A tyrosine on a loop, in the company of several lysines and arginines, marks the binding site on this target, a DUF6942 family protein from Shewanella. All structures and binding effects here come from computation, and none is an experimental result.

Target sequence, possibly one domain of the protein: MILGPTSATTIFYLPTAPTLCASWHYRNDDAIDKIVADNGNHWRKILVIMAKLMSPDDDWRQYMASELLKRHEAIVIDAQALSANAHRHIVCGQKMWQQLQLANDNPAKVAESRIIQLPYLDYRQCPNTLIQATREQYLLADINRKSSE

Starting binder, a 93-residue minibinder: SEKFIKELEKLYKELSKILTSPKAQRDFLELLAEFYEMYKKDNPKNDEPFQKKVFEKDPGISGDDVVEIEGILYNFIEEHKDEVEDFLKKLKQ

Modelled complex:
């Protein structure tokens, strides 16, 4: 299952899908609000952290409201392999790390693509300091390139 | 203790950027205490009672901002666990 555009250059890998209504589509103006309404604070926390990671500036709230899952990033649920066409892979939580064989035996695979291993997207495991470090070390060069275009 | 008071001042400033109600900003220690009770129960997924408390004090706040406040409070408690516990015990005396 993919949430967001198939053309997205950044893929978030999560283990479990949200509940979605039959009419849900990532292009809908209320797509993010519907995920939160149908899934509660668990998914709100995921989406807030994604917006903080992906926002080109400090205004993650505006990014969440208007940009999240629309163009630059998508979520792939329960993936068995990294998406071949993505430039960046954000693999969230030990279940996904193990399932994609990242922690054990594949340093060459990591070296050949931008693979970022994060904890599961909850503030208890993924605090603001880790989010900011991830942005500064791995993300801001590509994000800032978007802002200048 | 002076160091910890300075950390509480930083917390106040950070929360005040997000809280929309002056009363909620002044009552930030009550928010810290309420969140700490949830934190101690080791039940991070049941945060609805805390969120209700925030909405009661700050009706104009968004749910996304309440999640941001939870993240800030969690990190503060993780960084200052023993000091937070001791401080909150003194406030109840």
């Amino acid at each position: 299952m993919i949430l967001g555009p198939t053309s997205a250059t950044t893929i978030f890998y999560l283990p479990t899908a949200p509940t979605l209504c039959a009419s849900w589509h990532y292009r809908n103006d209320d797509a993010i609000d519907k995920i939160v309404a149908d899934n509660g604070n668990h998914w709100r926390k995921i989406l807030v952290i994604m917006a903080k990671l992906m926002s080109p500036d400090d205004d993650w709230r505006q990014y969440m409201a208007s940009e999240l899952l629309k163009r630059h990033e998508a979520i792939v649920i329960d993936a068995q392999a990294l998406s071949a066409n993505a430039h960046r892979h954000i693999v969230c939580g030990q279940k996904m790390w193990q399932q994609l064989q990242l922690a054990n035996d594949n340093p060459a695979k990591v070296a050949e693509s931008r693979i970022i291993q994060l904890p599961y997207l909850d503030y208890r495991q993924c605090p603001n300091t880790l989010i900011q470090a991830t942005r500064e070390q791995y993300l801001l060069a590509d994000i800032n390139r978007k802002s200048s275009e | 203790s002076e160091k910890f008071i300075k950390e509480l001042e930083k917390l106040y400033k950070e929360l005040s950027k997000i809280l929309t109600s002056p009363k909620a900003q002044r009552d930030f220690l009550e928010l810290l205490a309420e969140f700490y009770e949830m934190y101690k129960k080791d039940n991070p997924k049941n945060d609805e009672p805390f969120q209700k408390k925030v909405f009661e004090k700050d009706p104009g706040i968004s749910g996304d901002d309440v999640v941001e406040i939870e993240g800030i409070l969690y990190n503060f408690i993780e960084e200052h666990k023993d000091e937070v516990e001791d401080f909150l015990k003194k406030l109840k005396q």

The tyrosine is target Y123, and binder F35, E70 and Y74 rest against it. Binder P44 and Y74 touch its neighbour R124. Along binder helix 4, D64, D65, E68 and E70 form salt bridges with target R44, R61, K52 and K45, respectively. From binder helix 3, D47 and Q51 hydrogen-bond to target N41. This design is the current lead at the outset.

## Variant 1: I18R/G71V

Per the model, I18R/G71V probably impairs recognition of the target. In the current lead, binder I18 on helix 1 grazes target R61, and G71 on helix 4 only just reaches target Y123. The variant has no reliable placement, so its contacts are unknown. An arginine near R61 may be repelled, and a branched valine may fit the helix poorly, but the effects cannot be separated.

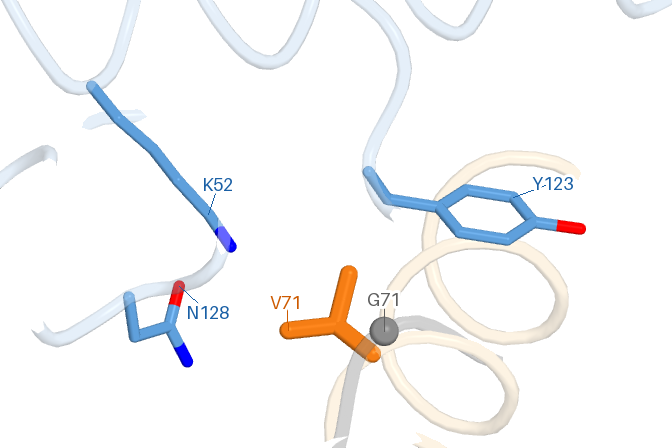
G71V near target K52, Y123 and N128, with the old side chain gray, the new one orange and target residues blue. These views use one predicted model apiece and draw its polar contacts as dashes; some don't hold up in repeat predictions, and the text doesn't count them.

## Variant 2: D47W/G71V

Logged D47W/G71V. Predicted affinity for the target: worsened. Binder D47 hydrogen-bonds to target N41 and pairs with target K45. Tryptophan removes the charge and brings a large ring to this polar spot, a plausible cost, although G71V could also contribute. The model settles on no bound arrangement, and both edits are dropped.

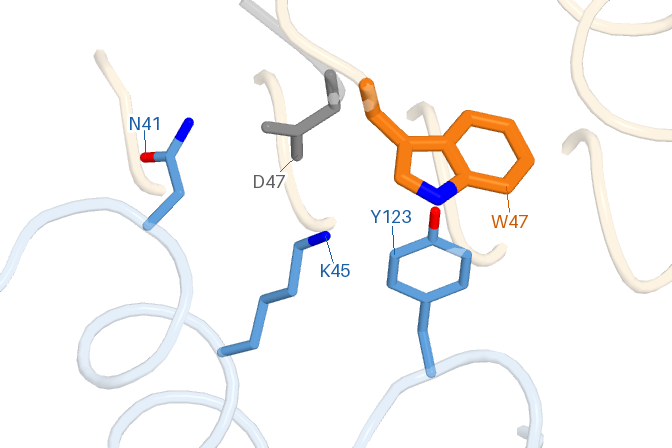
D47W with target N41, K45 and Y123.

## Variant 3: D47K/V67R

Assessed for binding to the target, D47K/V67R is predicted to bind less strongly than the current lead. Binder D47 normally pairs with target K45, while V67 on helix 4 lies against target R44 and K45. Both edits put positive charge beside positive residues. Repulsion is a reasonable inference, though there is no dependable pose to confirm it.

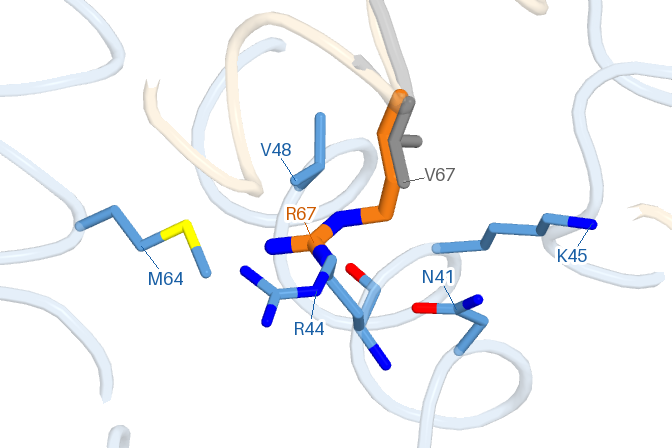
V67R, overlaid on the earlier design's pose, with target N41, R44, K45, V48 and M64.

## Variant 4: Q51S/D65L

Expected effect on affinity, Q51S/D65L: detrimental. Serine may be too short to keep the hydrogen bond from binder Q51 to target N41. Leucine could still lean on target R61, but cannot replace the salt bridge made by binder D65. How the variant docks is uncertain, and the starting design remains the current lead.

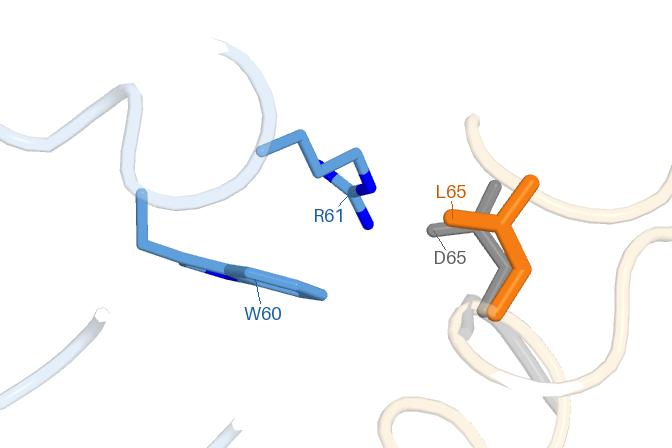
D65L beside target W60 and R61.

## Variant 5: G71M/Y74E

When G71M/Y74E is modelled, the complex with the target is greatly stabilized. Where binder G71 hardly met target Y123, M71 packs against target K52, Y123 and N128. Its long, flexible side chain seems to fill space that glycine leaves empty, with a reach that valine lacks.

A helical turn away, binder E74 keeps the tyrosine's packing against target Y123 and R124 and adds a salt bridge to R124. Either edit could account for the gain, and both enter the current lead.

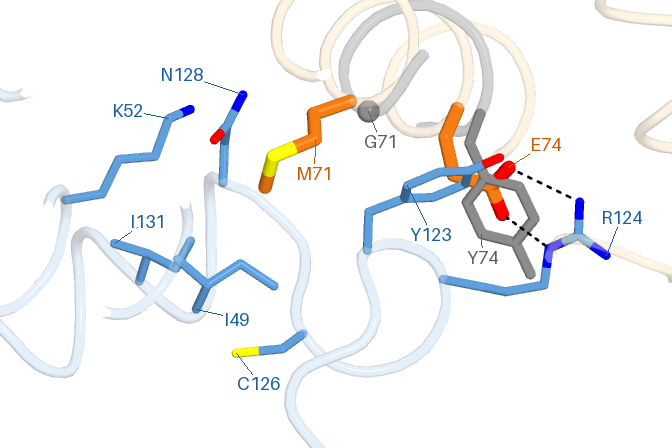
G71M/Y74E among target I49, K52, Y123, R124 and N128.

## Variant 6: N46D/Q51E

In this model, N46D/Q51E appears to leave the binder much worse at binding the target. Binder N46 lies in a loop and makes no lasting target contact, while Q51 hydrogen-bonds to target N41. The variant cannot be placed with confidence. Extra acids might seem suited to this basic site, and the known contacts do not explain the loss.

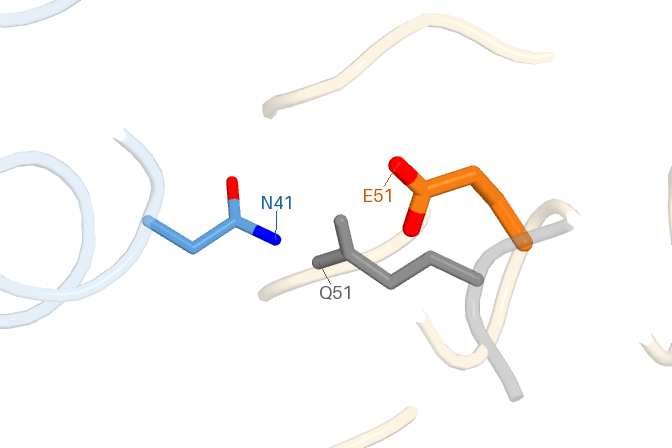
Q51E next to target N41.

## Variant 7: D47V/Q51E

Per the model, D47V/Q51E probably impairs recognition of the target severely. Valine can make neither the hydrogen bond to target N41 nor the salt bridge to target K45 that binder D47 supplies. Q51E alters another partner of N41 at the same time. No trustworthy pose emerges, so the lost aspartate is only a suspect.

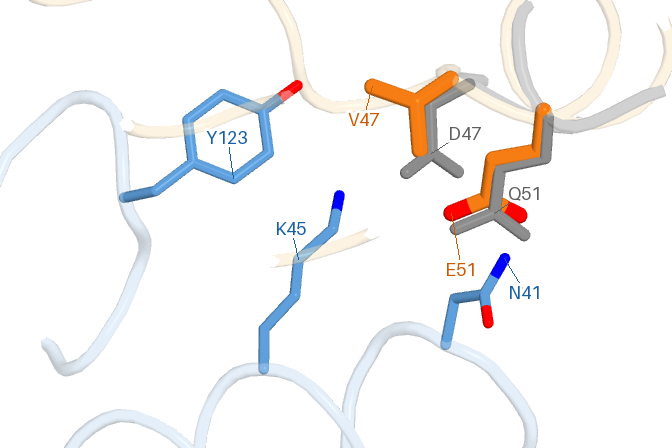
D47V/Q51E, superposed on the earlier design's pose, with target N41, K45 and Y123.

## Variant 8: Y39L/E68M

Logged Y39L/E68M. Computed affinity for the target: sharply worsened. Binder Y39 on helix 2 only brushes target R124, whereas E68 pairs with target K52 and lies against W60. Methionine might preserve the packing but cannot pair charges. That is the more obvious cost, although the bound structure is unresolved and Y39L may matter too.

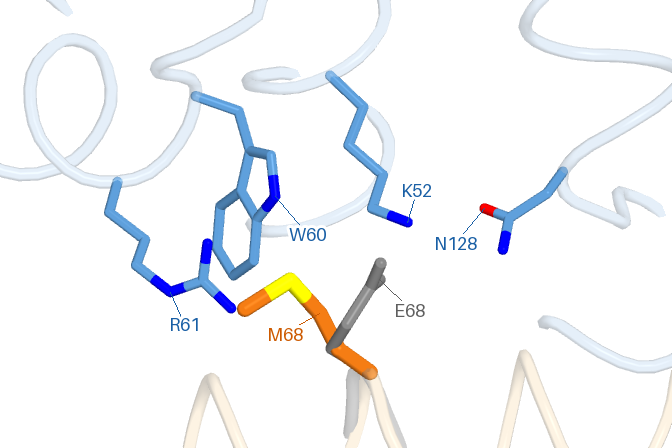
E68M, laid over the earlier design's pose, with target K52, W60, R61 and N128.

## Variant 9: E68R/N75Q

The E68R/N75Q variant is predicted to bind the target far less strongly than the current lead. Binder N75 has only a glancing contact with target T129. E68R turns the acidic partner of target K52 into a like charge. The model finds no convincing complex, which again suggests that position 68 needs an acid, without isolating it.

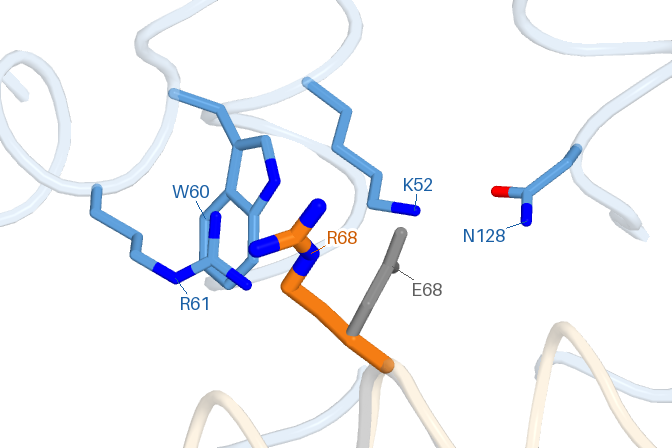
E68R, set on the earlier design's pose, with target K52, W60, R61 and N128.

## Variant 10: F35Y/M38F

Predicted effect on affinity, F35Y/M38F: strongly detrimental. On binder helix 2, F35 packs against target Y123, and M38 skims Y123 and R124. Neither replacement holds a steady target contact.

The changes spread beyond helix 2. Binder Y39 gains packing with target R124, V67 with Y123, and M71 with P127. Meanwhile, binder P44 loses target R124, E70 loses Y123, and M71 loses K52. The bulkier side chains may shift how the binder sits around the tyrosine loop, and the new contacts apparently fail to compensate.

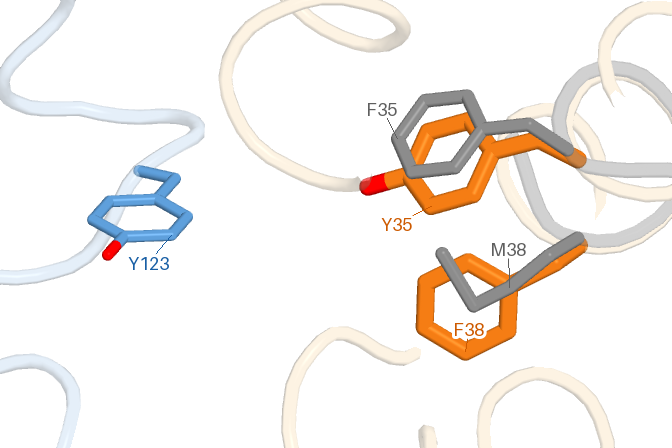
F35Y/M38F with target Y123.

## Variant 11: D65E/E70D

When D65E/E70D is modelled, the complex is heavily destabilized. In the current lead, binder D65 pairs with target R61 and E70 rests on target Y123. Both edits preserve charge, lengthening one side chain by a carbon and shortening the other. The variant's placement is unclear, but the result suggests that reach and shape matter as well as charge.

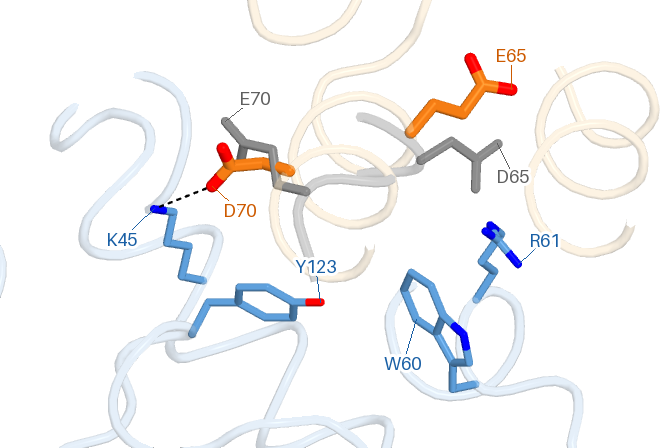
D65E/E70D with target K45, W60, R61 and Y123.

## Variant 12: D47Q/I72V

In this model, D47Q/I72V appears to leave the binder far worse at binding the target. Glutamine could still hydrogen-bond to target N41, but it gives up the salt bridge from binder D47 to target K45. Binder I72 scarcely meets target N128, though trimming it might affect the binder's own packing. Without a reliable pose, neither explanation can be checked. The current lead still carries only G71M/Y74E.

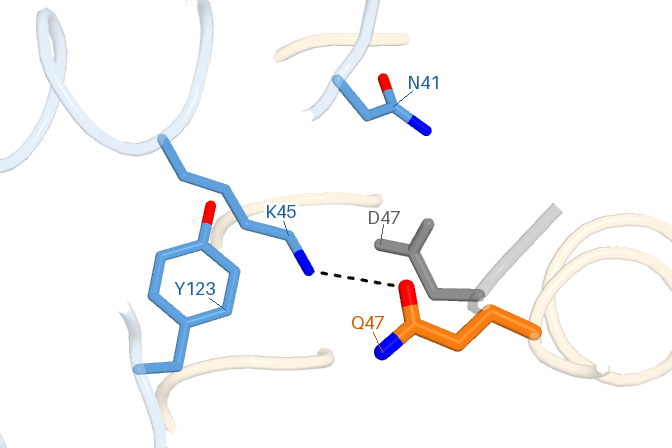
D47Q near target N41, K45 and Y123.

## Variant 13: Q51E/E74Y

Per the model, Q51E/E74Y probably enhances recognition of the target. Binder E51 keeps the hydrogen bond to target N41 and adds a salt bridge to K45. The restored Y74 still packs against target Y123 and R124, trading the salt bridge for a hydrogen bond to the R124 backbone.

Elsewhere, binder D47 gains a hydrogen bond to target Y123 and a salt bridge to R124, and binder E70 pairs with target K45. Binder D42 loses its salt bridge to target R124, and P44 its backbone hydrogen bond to target K45.

This becomes the current lead, differing from the start by Q51E/G71M. E74 is thus dispensable here, which points to M71 as the likelier source of the gain in variant 5. The losses in variants 6 and 7 may reflect the edits that accompanied Q51E, or the E74 background.

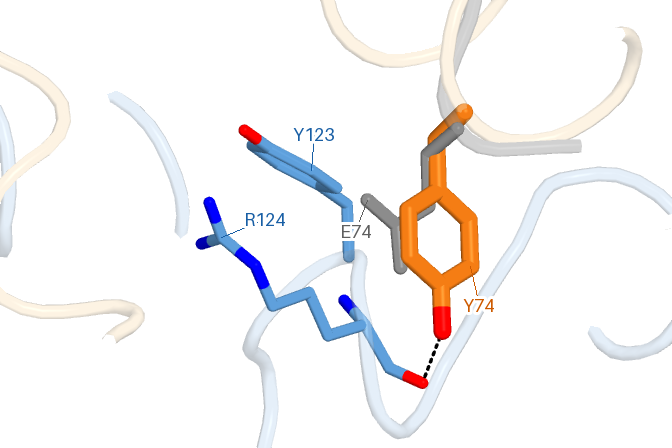
E74Y beside target Y123 and R124.

## Variant 14: I18V/E68D

Logged I18V/E68D. Predicted affinity for the target: improved. Binder V18 grazes target R61 much as isoleucine does. D68 keeps the salt bridge to target K52 and the packing against W60, and now also pairs with R61. Binder D64 gains packing with target V48, while E51 and E70 lose their salt bridges to target K45.

The shorter acid seems better placed between K52 and R61, although a contribution from V18 cannot be excluded. Both edits carry forward.

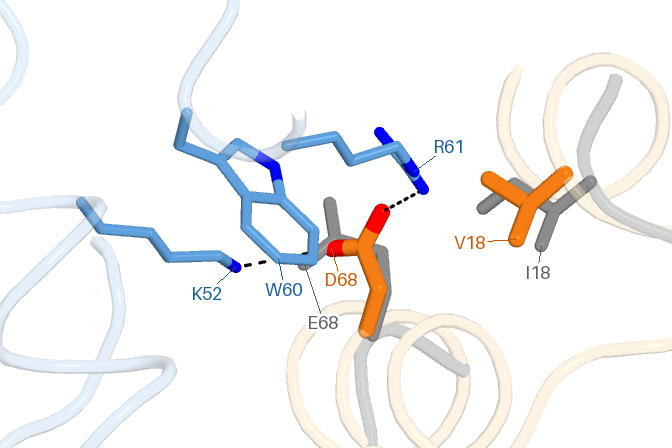
I18V/E68D with target K52, W60 and R61.

## Variant 15: G63T/D68W

Assessed against the current lead, G63T/D68W is expected to bind the target much less strongly. Tryptophan removes the charge that links binder D68 to target K52 and R61, and may crowd W60. Threonine adds bulk where binder G63 lightly touches target R44. No clear binding mode is found, and neither edit is kept.

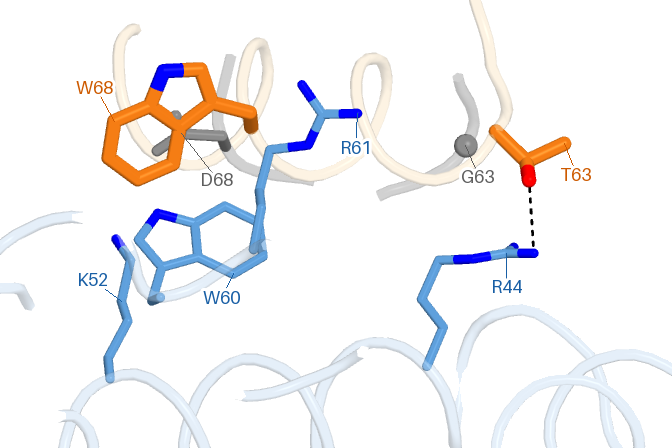
G63T/D68W with target R44, K52, W60 and R61.

## What the target wants

The best design is variant 14, which carries I18V/Q51E/E68D/G71M. It is predicted to bind far better than the start, and its interface is modelled with confidence.

Final sequence: SEKFIKELEKLYKELSKVLTSPKAQRDFLELLAEFYEMYKKDNPKNDEPFEKKVFEKDPGISGDDVVDIEMILYNFIEEHKDEVEDFLKKLKQ

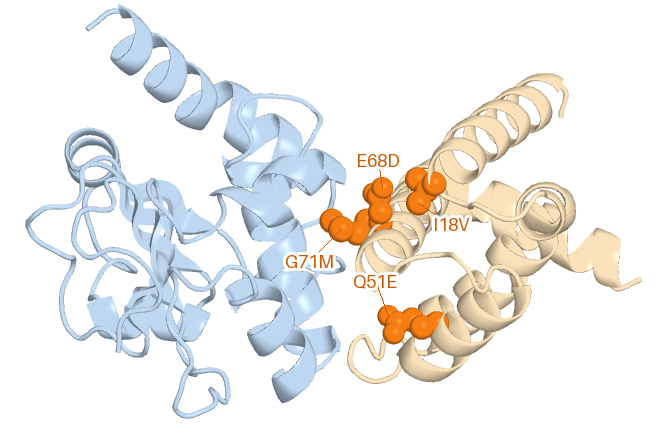
The whole final complex, with the target pale blue, the binder pale orange and side chains that differ from the start as orange spheres.

The predictions favor acids facing the target's basic helical surface. Binder D47 pairs with target K45, D64 with R44, D65 with R61, and D68 with K52 and R61, while binder E51 hydrogen-bonds to target N41. Beside these, a small hydrophobic side chain, binder V67, fits against target R44, K45 and V48.

Around target Y123, they favor close packing from binder F35, E70, M71 and Y74. Position 71 suits a long, flexible, nonpolar side chain that also reaches target I49, K52 and N128. Tyrosine at 74 covers target R124 and P127 and hydrogen-bonds to the loop backbone, though glutamate is also accommodated.

Because the edits come in pairs, advice on single positions is an inference. The predictions disfavor removing the acids at binder 47, 65 or 68, adding positive charge opposite the basic residues, and enlarging 35 and 38 together. Even exchanges between aspartate and glutamate need checking one by one, since the model appears to favor an acid of a particular length in each place.